Design review of a minibinder against SoxS

The starting design is a helical minibinder of 68 residues, set against the regulatory protein SoxS from Saccharicrinis fermentans. All structures and binding changes described here come from computation, and none has been checked by measurement.

Target sequence, possibly a single domain of the protein: MDVLKASILSILKNREQLKRKFQKEIEITPNLVTNNSTDSKFMDKILSIIEEHLSDSQFTVEILAEKYGVSRIYLNRKIKALTGETSNQFIRNIRLKHAAELLKRGEMNVSEVTWMVGYNDLKTFRTRFKEKFGVSPSEFANNNK

Starting binder sequence: DDEARRRFFRVLARAARRALRRGSYADLSSPEGRAEFIARFRPFFARFREQGGPELVEEFFDRLVASQ

Predicted complex (target, then binder):
Amino acid sequence: MDVLKASILSILKNREQLKRKFQKEIEITPNLVTNNSTDSKFMDKILSIIEEHLSDSQFTVEILAEKYGVSRIYLNRKIKALTGETSNQFIRNIRLKHAAELLKRGEMNVSEVTWMVGYNDLKTFRTRFKEKFGVSPSEFANNNK
Amino acid sequence: DDEARRRFFRVLARAARRALRRGSYADLSSPEGRAEFIARFRPFFARFREQGGPELVEEFFDRLVASQ
């Protein structure tokens, strides 16, 4: 009965709402630094670049800096100031949050999710996932059916 | 490269088949069904839109539909 309504609501959640939801789930301490629209634009662009390369295991902080158009040193400083994390930690956290969303959907198994979020080694993915979420990817998928 | 792209498409194809079996999505031969799937997996399609444009995305769905 309401399957069509749920599908319609999913469609009405456009790119903007999905982007906003993703940002809220990543930010433990939102960009409280700033009523500063420049910082918001920076973060939006950085997130967009990371998402465009989500499944690319060769994506690095250096490539992120290059795509944004700044030095790696500037990028690291800015991300650390806004999020409290290094650029590597920030990219990793975005990948792991996407992995958790994919596992919740149940449409991909752990091995498939690993590759889709840019890991090429299951052991590394499991370790990082457990560090962030406190449970293995398999346990997470089972607990969030 | 080509191997990573083929693996990527295989994973997306399996996810699409699971969603269809669960009745989660309509016919992926229709524009509406494709749009729903793309929205659900938007980050992964953003990469292919940038690298191969709409032709690569259309090829993915054509192959998936043909394999059904």

The binder rests mainly on its first and third helices. From helix 1, Arg7, Phe8, Val11, Leu12 and Ala15 cover a patch formed by target Met108, Trp115 and Met116, while Arg14 and Arg18 pair with target Glu112. Binder Arg22 and Arg40 hold the target's Arg105 to Glu107 stretch. Binder Phe41, in the loop before helix 3, and Phe44, within that helix, both lie against target Leu102, and helix 3 continues along target Glu51 to Ser55. Each trial mutates the best design so far, called the template.

Trial 1 looks at F41W/F44G/R47N, and the predicted call is reduced binding. In the template, binder Phe41 touches target Leu102 and Met108, Phe44 covers target Leu54, Leu102 and Met116, and Arg47 hydrogen-bonds to target Ser55. The variant cannot be placed reliably, so its contacts are unknown. Glycine may leave a gap and loosen helix 3, and tryptophan may be too bulky, but their effects cannot be separated. The template is unchanged.

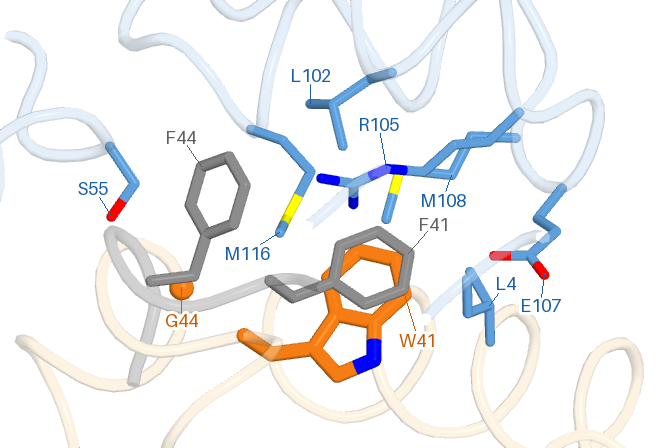
F41W and F44G near target Leu102, Met108 and Met116, with old side chains in gray, new ones in orange and target residues in blue. In every panel, a dashed line is a polar contact in that particular model; the text follows the consensus of the predictions, so the two can differ.

In trial 2, R22F/Y25F/R42K makes the design a worse predicted binder. Template Arg22 hydrogen-bonds to the backbone of target Arg105 and Gly106, loop residue Tyr25 grazes target Glu107, and Arg42 on helix 3 pairs with target Glu51. Phenylalanine cannot donate side-chain hydrogen bonds, and lysine keeps the charge with less reach. Lost polar contacts are a plausible cause, though no dependable bound arrangement emerges to show it. The mutations are dropped.

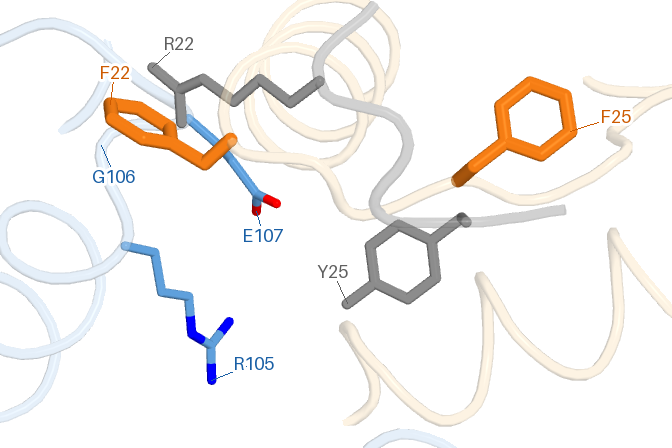
R22F and Y25F beside target Arg105, Gly106 and Glu107, with the variant laid onto the template's pose.

Trial 3 evaluates V11I/S24R, and the computed effect on binding is favorable. On helix 1, Ile11 keeps valine's contacts with target Met108, Glu112 and Met116 and, being one carbon larger, also reaches Trp115. Binder Ser24, in a loop, has no lasting partner, whereas Arg24 pairs with target Glu107 and hydrogen-bonds to the backbone of target Arg105. The binder shifts, and its Arg42 loses the salt bridge to target Glu51. Fuller packing, the new polar contacts or both could explain the gain. This variant becomes the template.

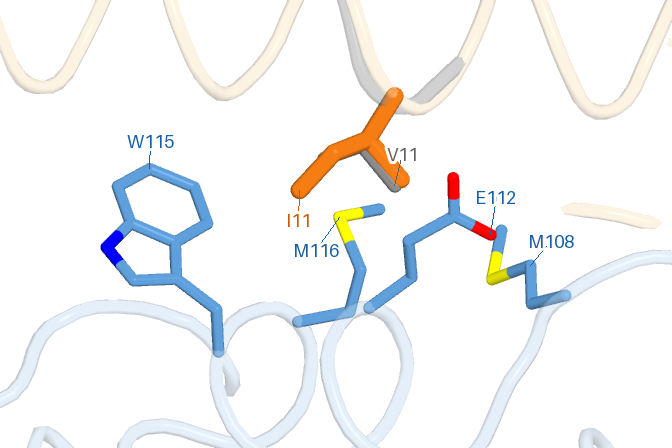
V11I among target Met108, Glu112, Trp115 and Met116.

Trial 4 examines F41R, and modelled binding is diminished. The binder's Phe41 ring lies on target Leu102 and Met108, while the arginine variant has no trustworthy placement. These nonpolar side chains probably suit an aromatic ring better than a flexible, charged group that is costly to take out of water. Phe41 stays.

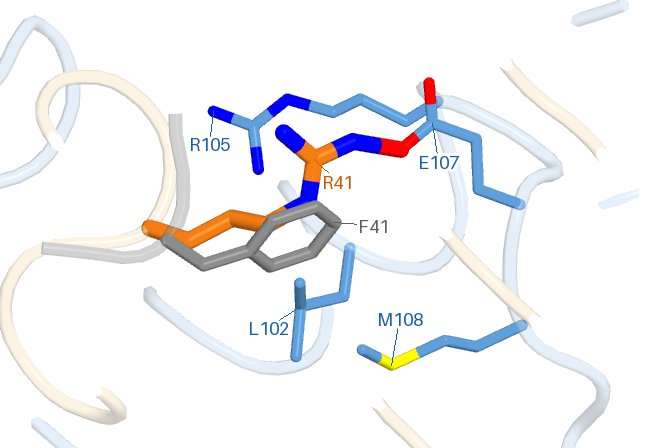
F41R with target Leu102, Arg105, Glu107 and Met108.

Trial 5 sets A4R/F8W/R22Q against the template, and the two are predicted to be about equivalent. All three sites are on helix 1. Unlike alanine, Arg4 reaches the target, meeting Trp115 and hydrogen-bonding to the Ser55 backbone. Trp8 keeps phenylalanine's contact with target Met116 but loses Ser55. Gln22 gives up arginine's hydrogen bond to the target Gly106 backbone and only skims that region, and binder Arg47 loses its bond to target Ser55. Gains and losses may cancel, and the set is not kept.

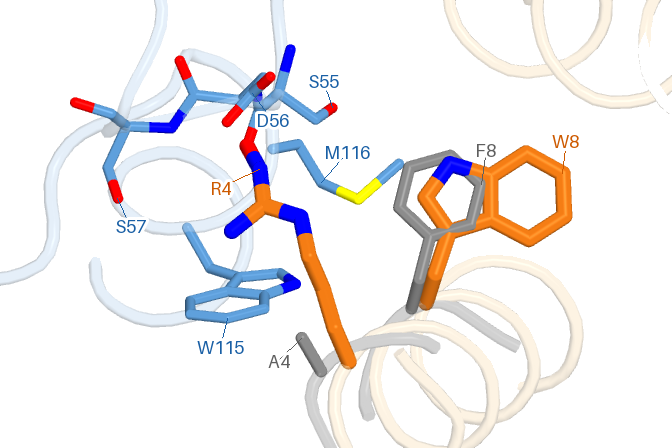
F8W and A4R near target Ser55, Trp115 and Met116.

With F8Y included, in trial 6, the binder is expected to track the template closely. Tyr8 rests against target Ser55 and Met116 just as phenylalanine does. The added hydroxyl finds no hydrogen-bond partner on the target, which may be why it makes no difference. Phe8 is retained.

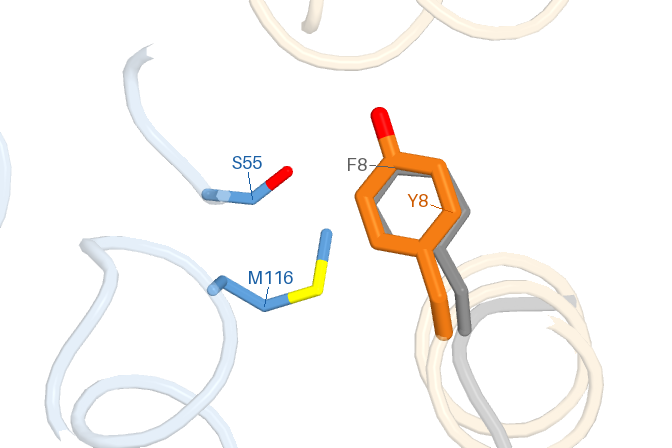
F8Y beside target Ser55 and Met116, with the old binder laid onto the new pose.

Trial 7 looks at F41Y, and the prediction is enhanced binding. Tyr41 preserves the ring's contacts with target Leu102 and Met108, adds one with target Arg105, and hydrogen-bonds to target Glu107. Tyrosine appears to match a nonpolar surface with an acceptor at its rim, adding a polar bond without giving up packing. The gain comes even though binder Arg47 loses its hydrogen bond to target Ser55. F41Y is carried forward.

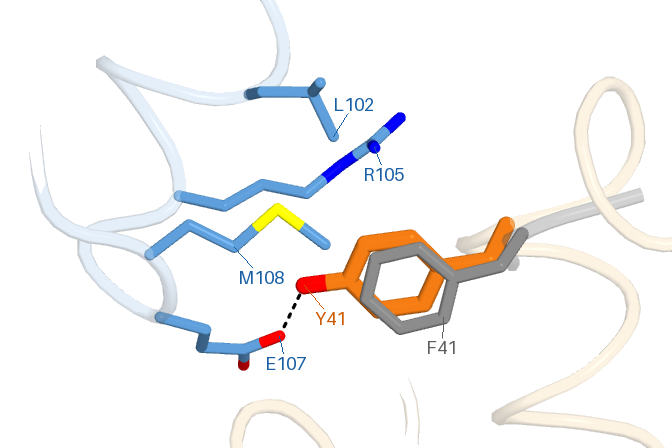
F41Y with target Leu102, Arg105, Glu107 and Met108.

In trial 8, R7K leaves predicted binding essentially as it is. Lys7 lies against target Trp115 as arginine does, and binder Phe8 now touches that ring too. Both side chains offer a long aliphatic stem and a positive charge, so they seem interchangeable beside the indole. The template keeps Arg7.

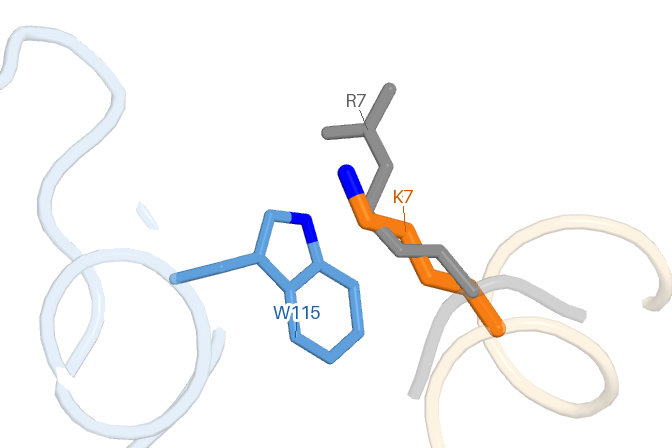
R7K beside target Trp115.

Trial 9 evaluates Q51L, and the predicted call is favorable. Neither glutamine nor leucine at this helix 3 position makes a persistent contact with the target, so the contacts do not explain the result. Leucine might stabilize the helix or the binder's own packing, but that is conjecture. Leu51 joins the template.

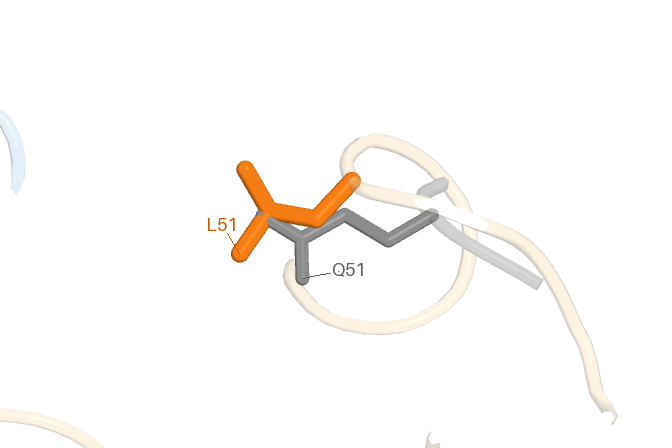
Q51L on the binder, with no target residue near enough to be drawn.

Trial 10 examines F8N, and computed binding is about the same. The smaller, polar Asn8 still touches target Met116 but no longer Ser55. Binder Leu12 picks up a contact with target Met116, while Ala46 loses its contact with target Glu52. Together with the tyrosine and tryptophan variants, this suggests that position 8 is tolerant and does not need a ring. The template stands.

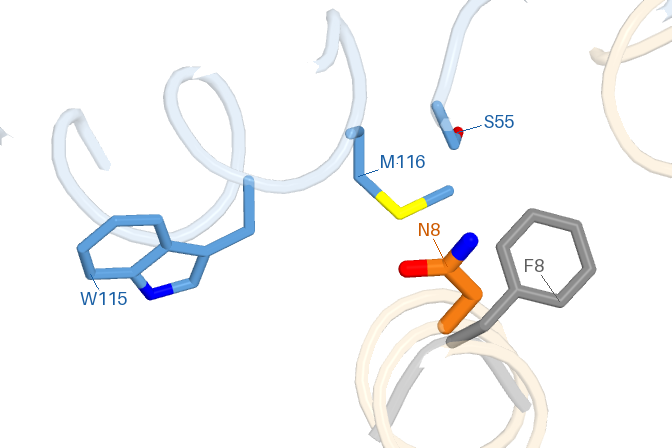
F8N near target Ser55, Trp115 and Met116.

Trial 11 compares F44K with the template, and the prediction is far worse. Binder Phe44 sits among target Leu54, Leu102 and Met116, and with lysine there the binder finds no convincing position on the target. The likely cost is twofold: the ring's packing is lost, and a charge is brought into a largely nonpolar site. The mutation is discarded.

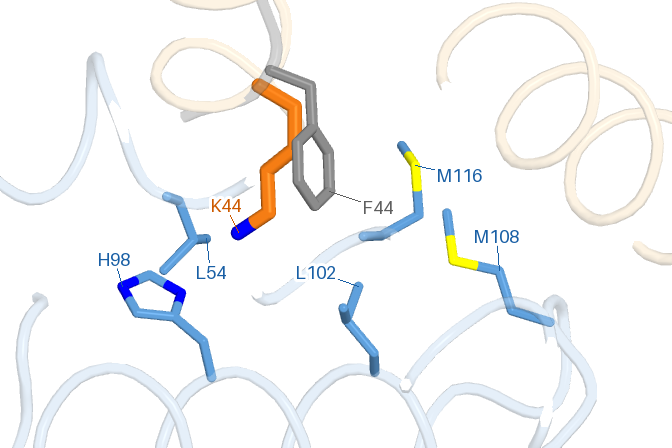
F44K among target Leu54, His98, Leu102 and Met116, with the variant laid onto the template's pose.

With A46E/E50L in place, in trial 12, the binder is expected to perform much like the template. On helix 3, Ala46 touches target Glu52, whereas Glu46 forms a salt bridge with target Arg15 but comes close to the negative target Glu51. Leu50 removes the like-charge pairing of binder Glu50 with target Glu52, which it only brushes, but forfeits a hydrogen bond and packing with target His53. Each mutation seems to trade a benefit for a cost, and neither is kept.

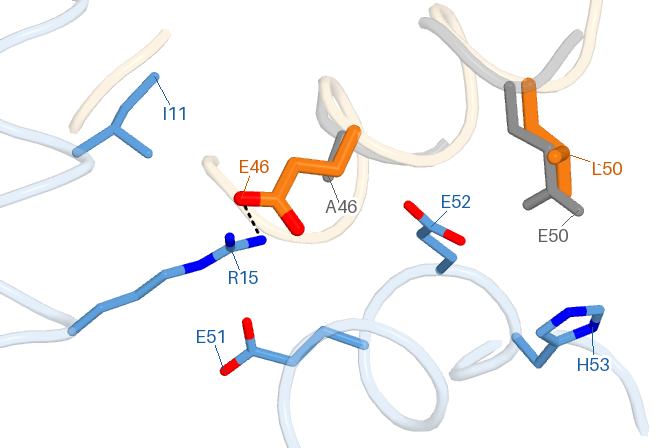
A46E and E50L near target Arg15, Glu51, Glu52 and His53, with the old binder laid onto the new pose.

Trial 13 looks at L28F/F44Q, and the predicted call is stronger binding. Binder loop position 28 has no regular target contact before or after. Gln44 gives up the ring's contacts with target Leu54 and Leu102, stays against Met116, and hydrogen-bonds to target Ser55, His98 and the Met116 backbone. Binder Arg47 now lies along target Ser55 and Asp56, forming a salt bridge with the latter. Elsewhere, binder Ala19 leaves target Glu107, and Arg24 loses its bond to the target Arg105 backbone.

The site around position 44 thus offers polar partners, which a neutral amide, both donor and acceptor, can probably satisfy where lysine cannot. Gln44 is the more visible explanation, but it is not tested apart from Phe28. Both enter the template.

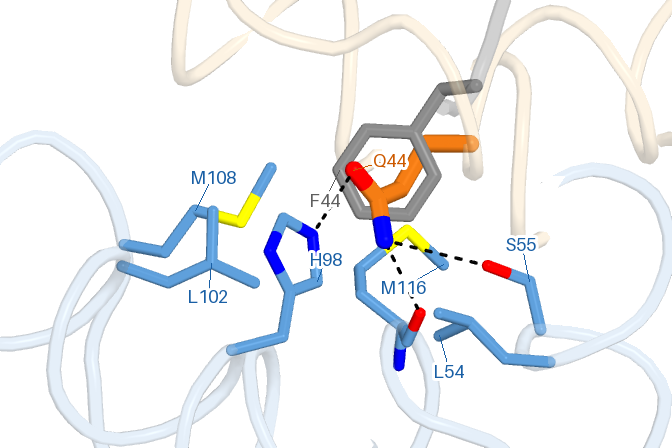
F44Q among target Leu54, Ser55, His98, Leu102 and Met116.

In trial 14, R22K/R40F makes no clear difference to predicted binding. Lys22 preserves arginine's hydrogen bond to the target Gly106 backbone. On helix 2, Arg40 pairs with target Glu107 and lies against target Arg105, bonding to it through the binder backbone despite their like charges. Phe40 replaces this with packing against target Leu18 and Arg105. Binder Phe8, Leu12 and Ala19 also gain contacts with target Trp115, Met116 and Glu107, respectively. Added packing and reduced repulsion may offset the lost polar bonds. Both arginines stay.

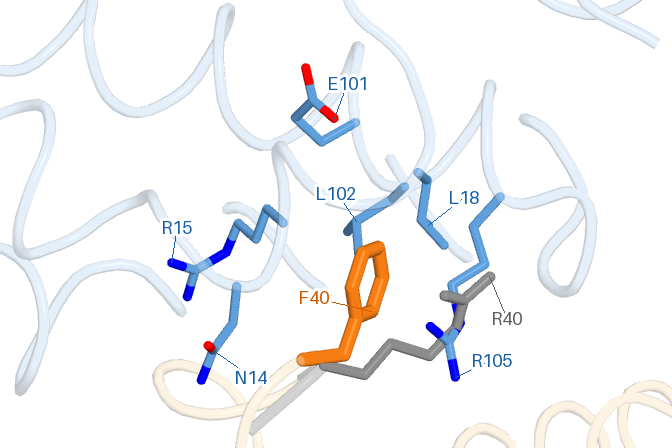
R40F near target Leu18 and Arg105, with the old binder laid onto the new pose.

Trial 15 evaluates D2S/A4E/E50R, and the modelled effect is favorable. Binder Glu50, which in this template sits near the like-charged target Asp56, becomes an arginine that lies against target Glu52 and His53 and forms a salt bridge with Glu52. On helix 1, position 2 stays out of the interface, and Glu4 brings a negative charge near target Asp56 where alanine makes no lasting contact. The binder's Pro43 backbone gains a hydrogen bond to target Ser55, while Tyr41 loses touch with target Arg105. The charge reversal at 50 plausibly suits this acidic stretch, although it is not isolated. All three mutations are kept.

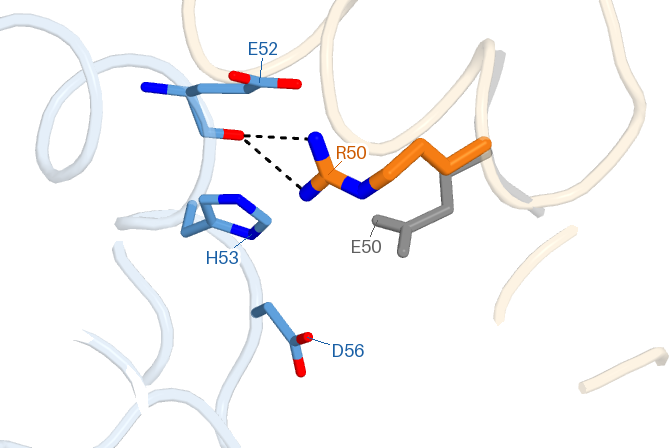
E50R with target Glu52, His53 and Asp56, with the old binder laid onto the new pose.

Trial 16 examines R40Y, and predicted binding is diminished. Tyr40 rests against target Val3 and Arg105 but lacks Arg40's salt bridge to target Glu107 and its backbone hydrogen bond to Arg105. Binder Arg50 comes away from target His53, and Glu4 is no longer close to target Asp56. Phe40 loses the same polar bonds without a predicted penalty, albeit alongside R22K and on an earlier template, so their loss is at most a partial explanation. Tyrosine's new packing may compensate less well. Arg40 remains.

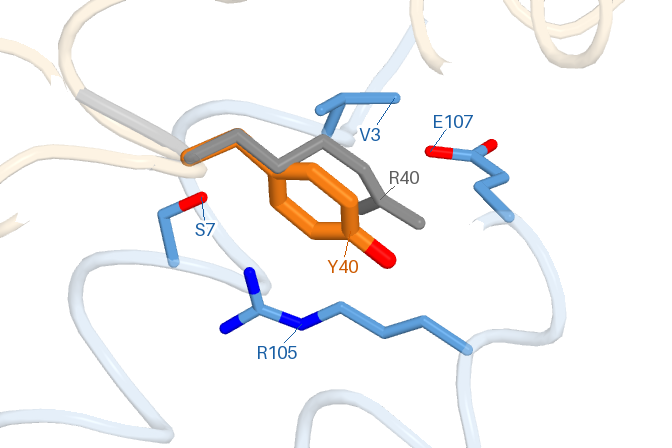
R40Y near target Val3, Arg105 and Glu107, with the old binder laid onto the new pose.

The best design is the one from trial 15, which carries D2S/A4E/V11I/S24R/L28F/F41Y/F44Q/E50R/Q51L. It is predicted to bind far better than the start, and its interface is modelled with confidence.

Final binder sequence: DSEERRRFFRILARAARRALRRGRYADFSSPEGRAEFIARYRPQFARFRRLGGPELVEEFFDRLVASQ

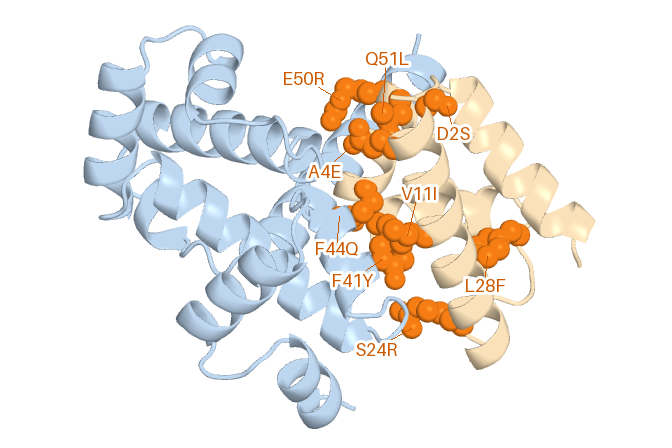
The whole final complex, with the target in pale blue, the binder in pale orange and the side chains that differ from the start as orange spheres.

Against this target, the predictions favor nonpolar packing supported by well-placed hydrogen bonds. Binder position 41 does best with tyrosine, which covers target Leu102 and Met108 while bonding to Glu107. Position 44 accepts phenylalanine, but the best design has glutamine bonded to target Ser55, His98 and the Met116 backbone. At 11, isoleucine spans target Met108, Trp115 and Met116. These last two preferences rest on combined mutations. Leucine at binder position 51 is also favored, without an evident interface role.

Around that center, the predictions favor positive side chains facing the target's acids: binder Arg14 and Arg18 at target Glu112, Arg40 at Glu107, Arg42 at Glu51, Arg47 at Asp56 and Arg50 at Glu52. The first two are never varied, and binder Arg24, though retained, is absent from the final interface. Binder position 8 tolerates varied side chains, and 7 accepts lysine. The changes to avoid are a positive charge at 41 or especially 44, tyrosine at 40 and, less certainly because they come only in combinations, tryptophan at 41, glycine at 44 and phenylalanine at 22.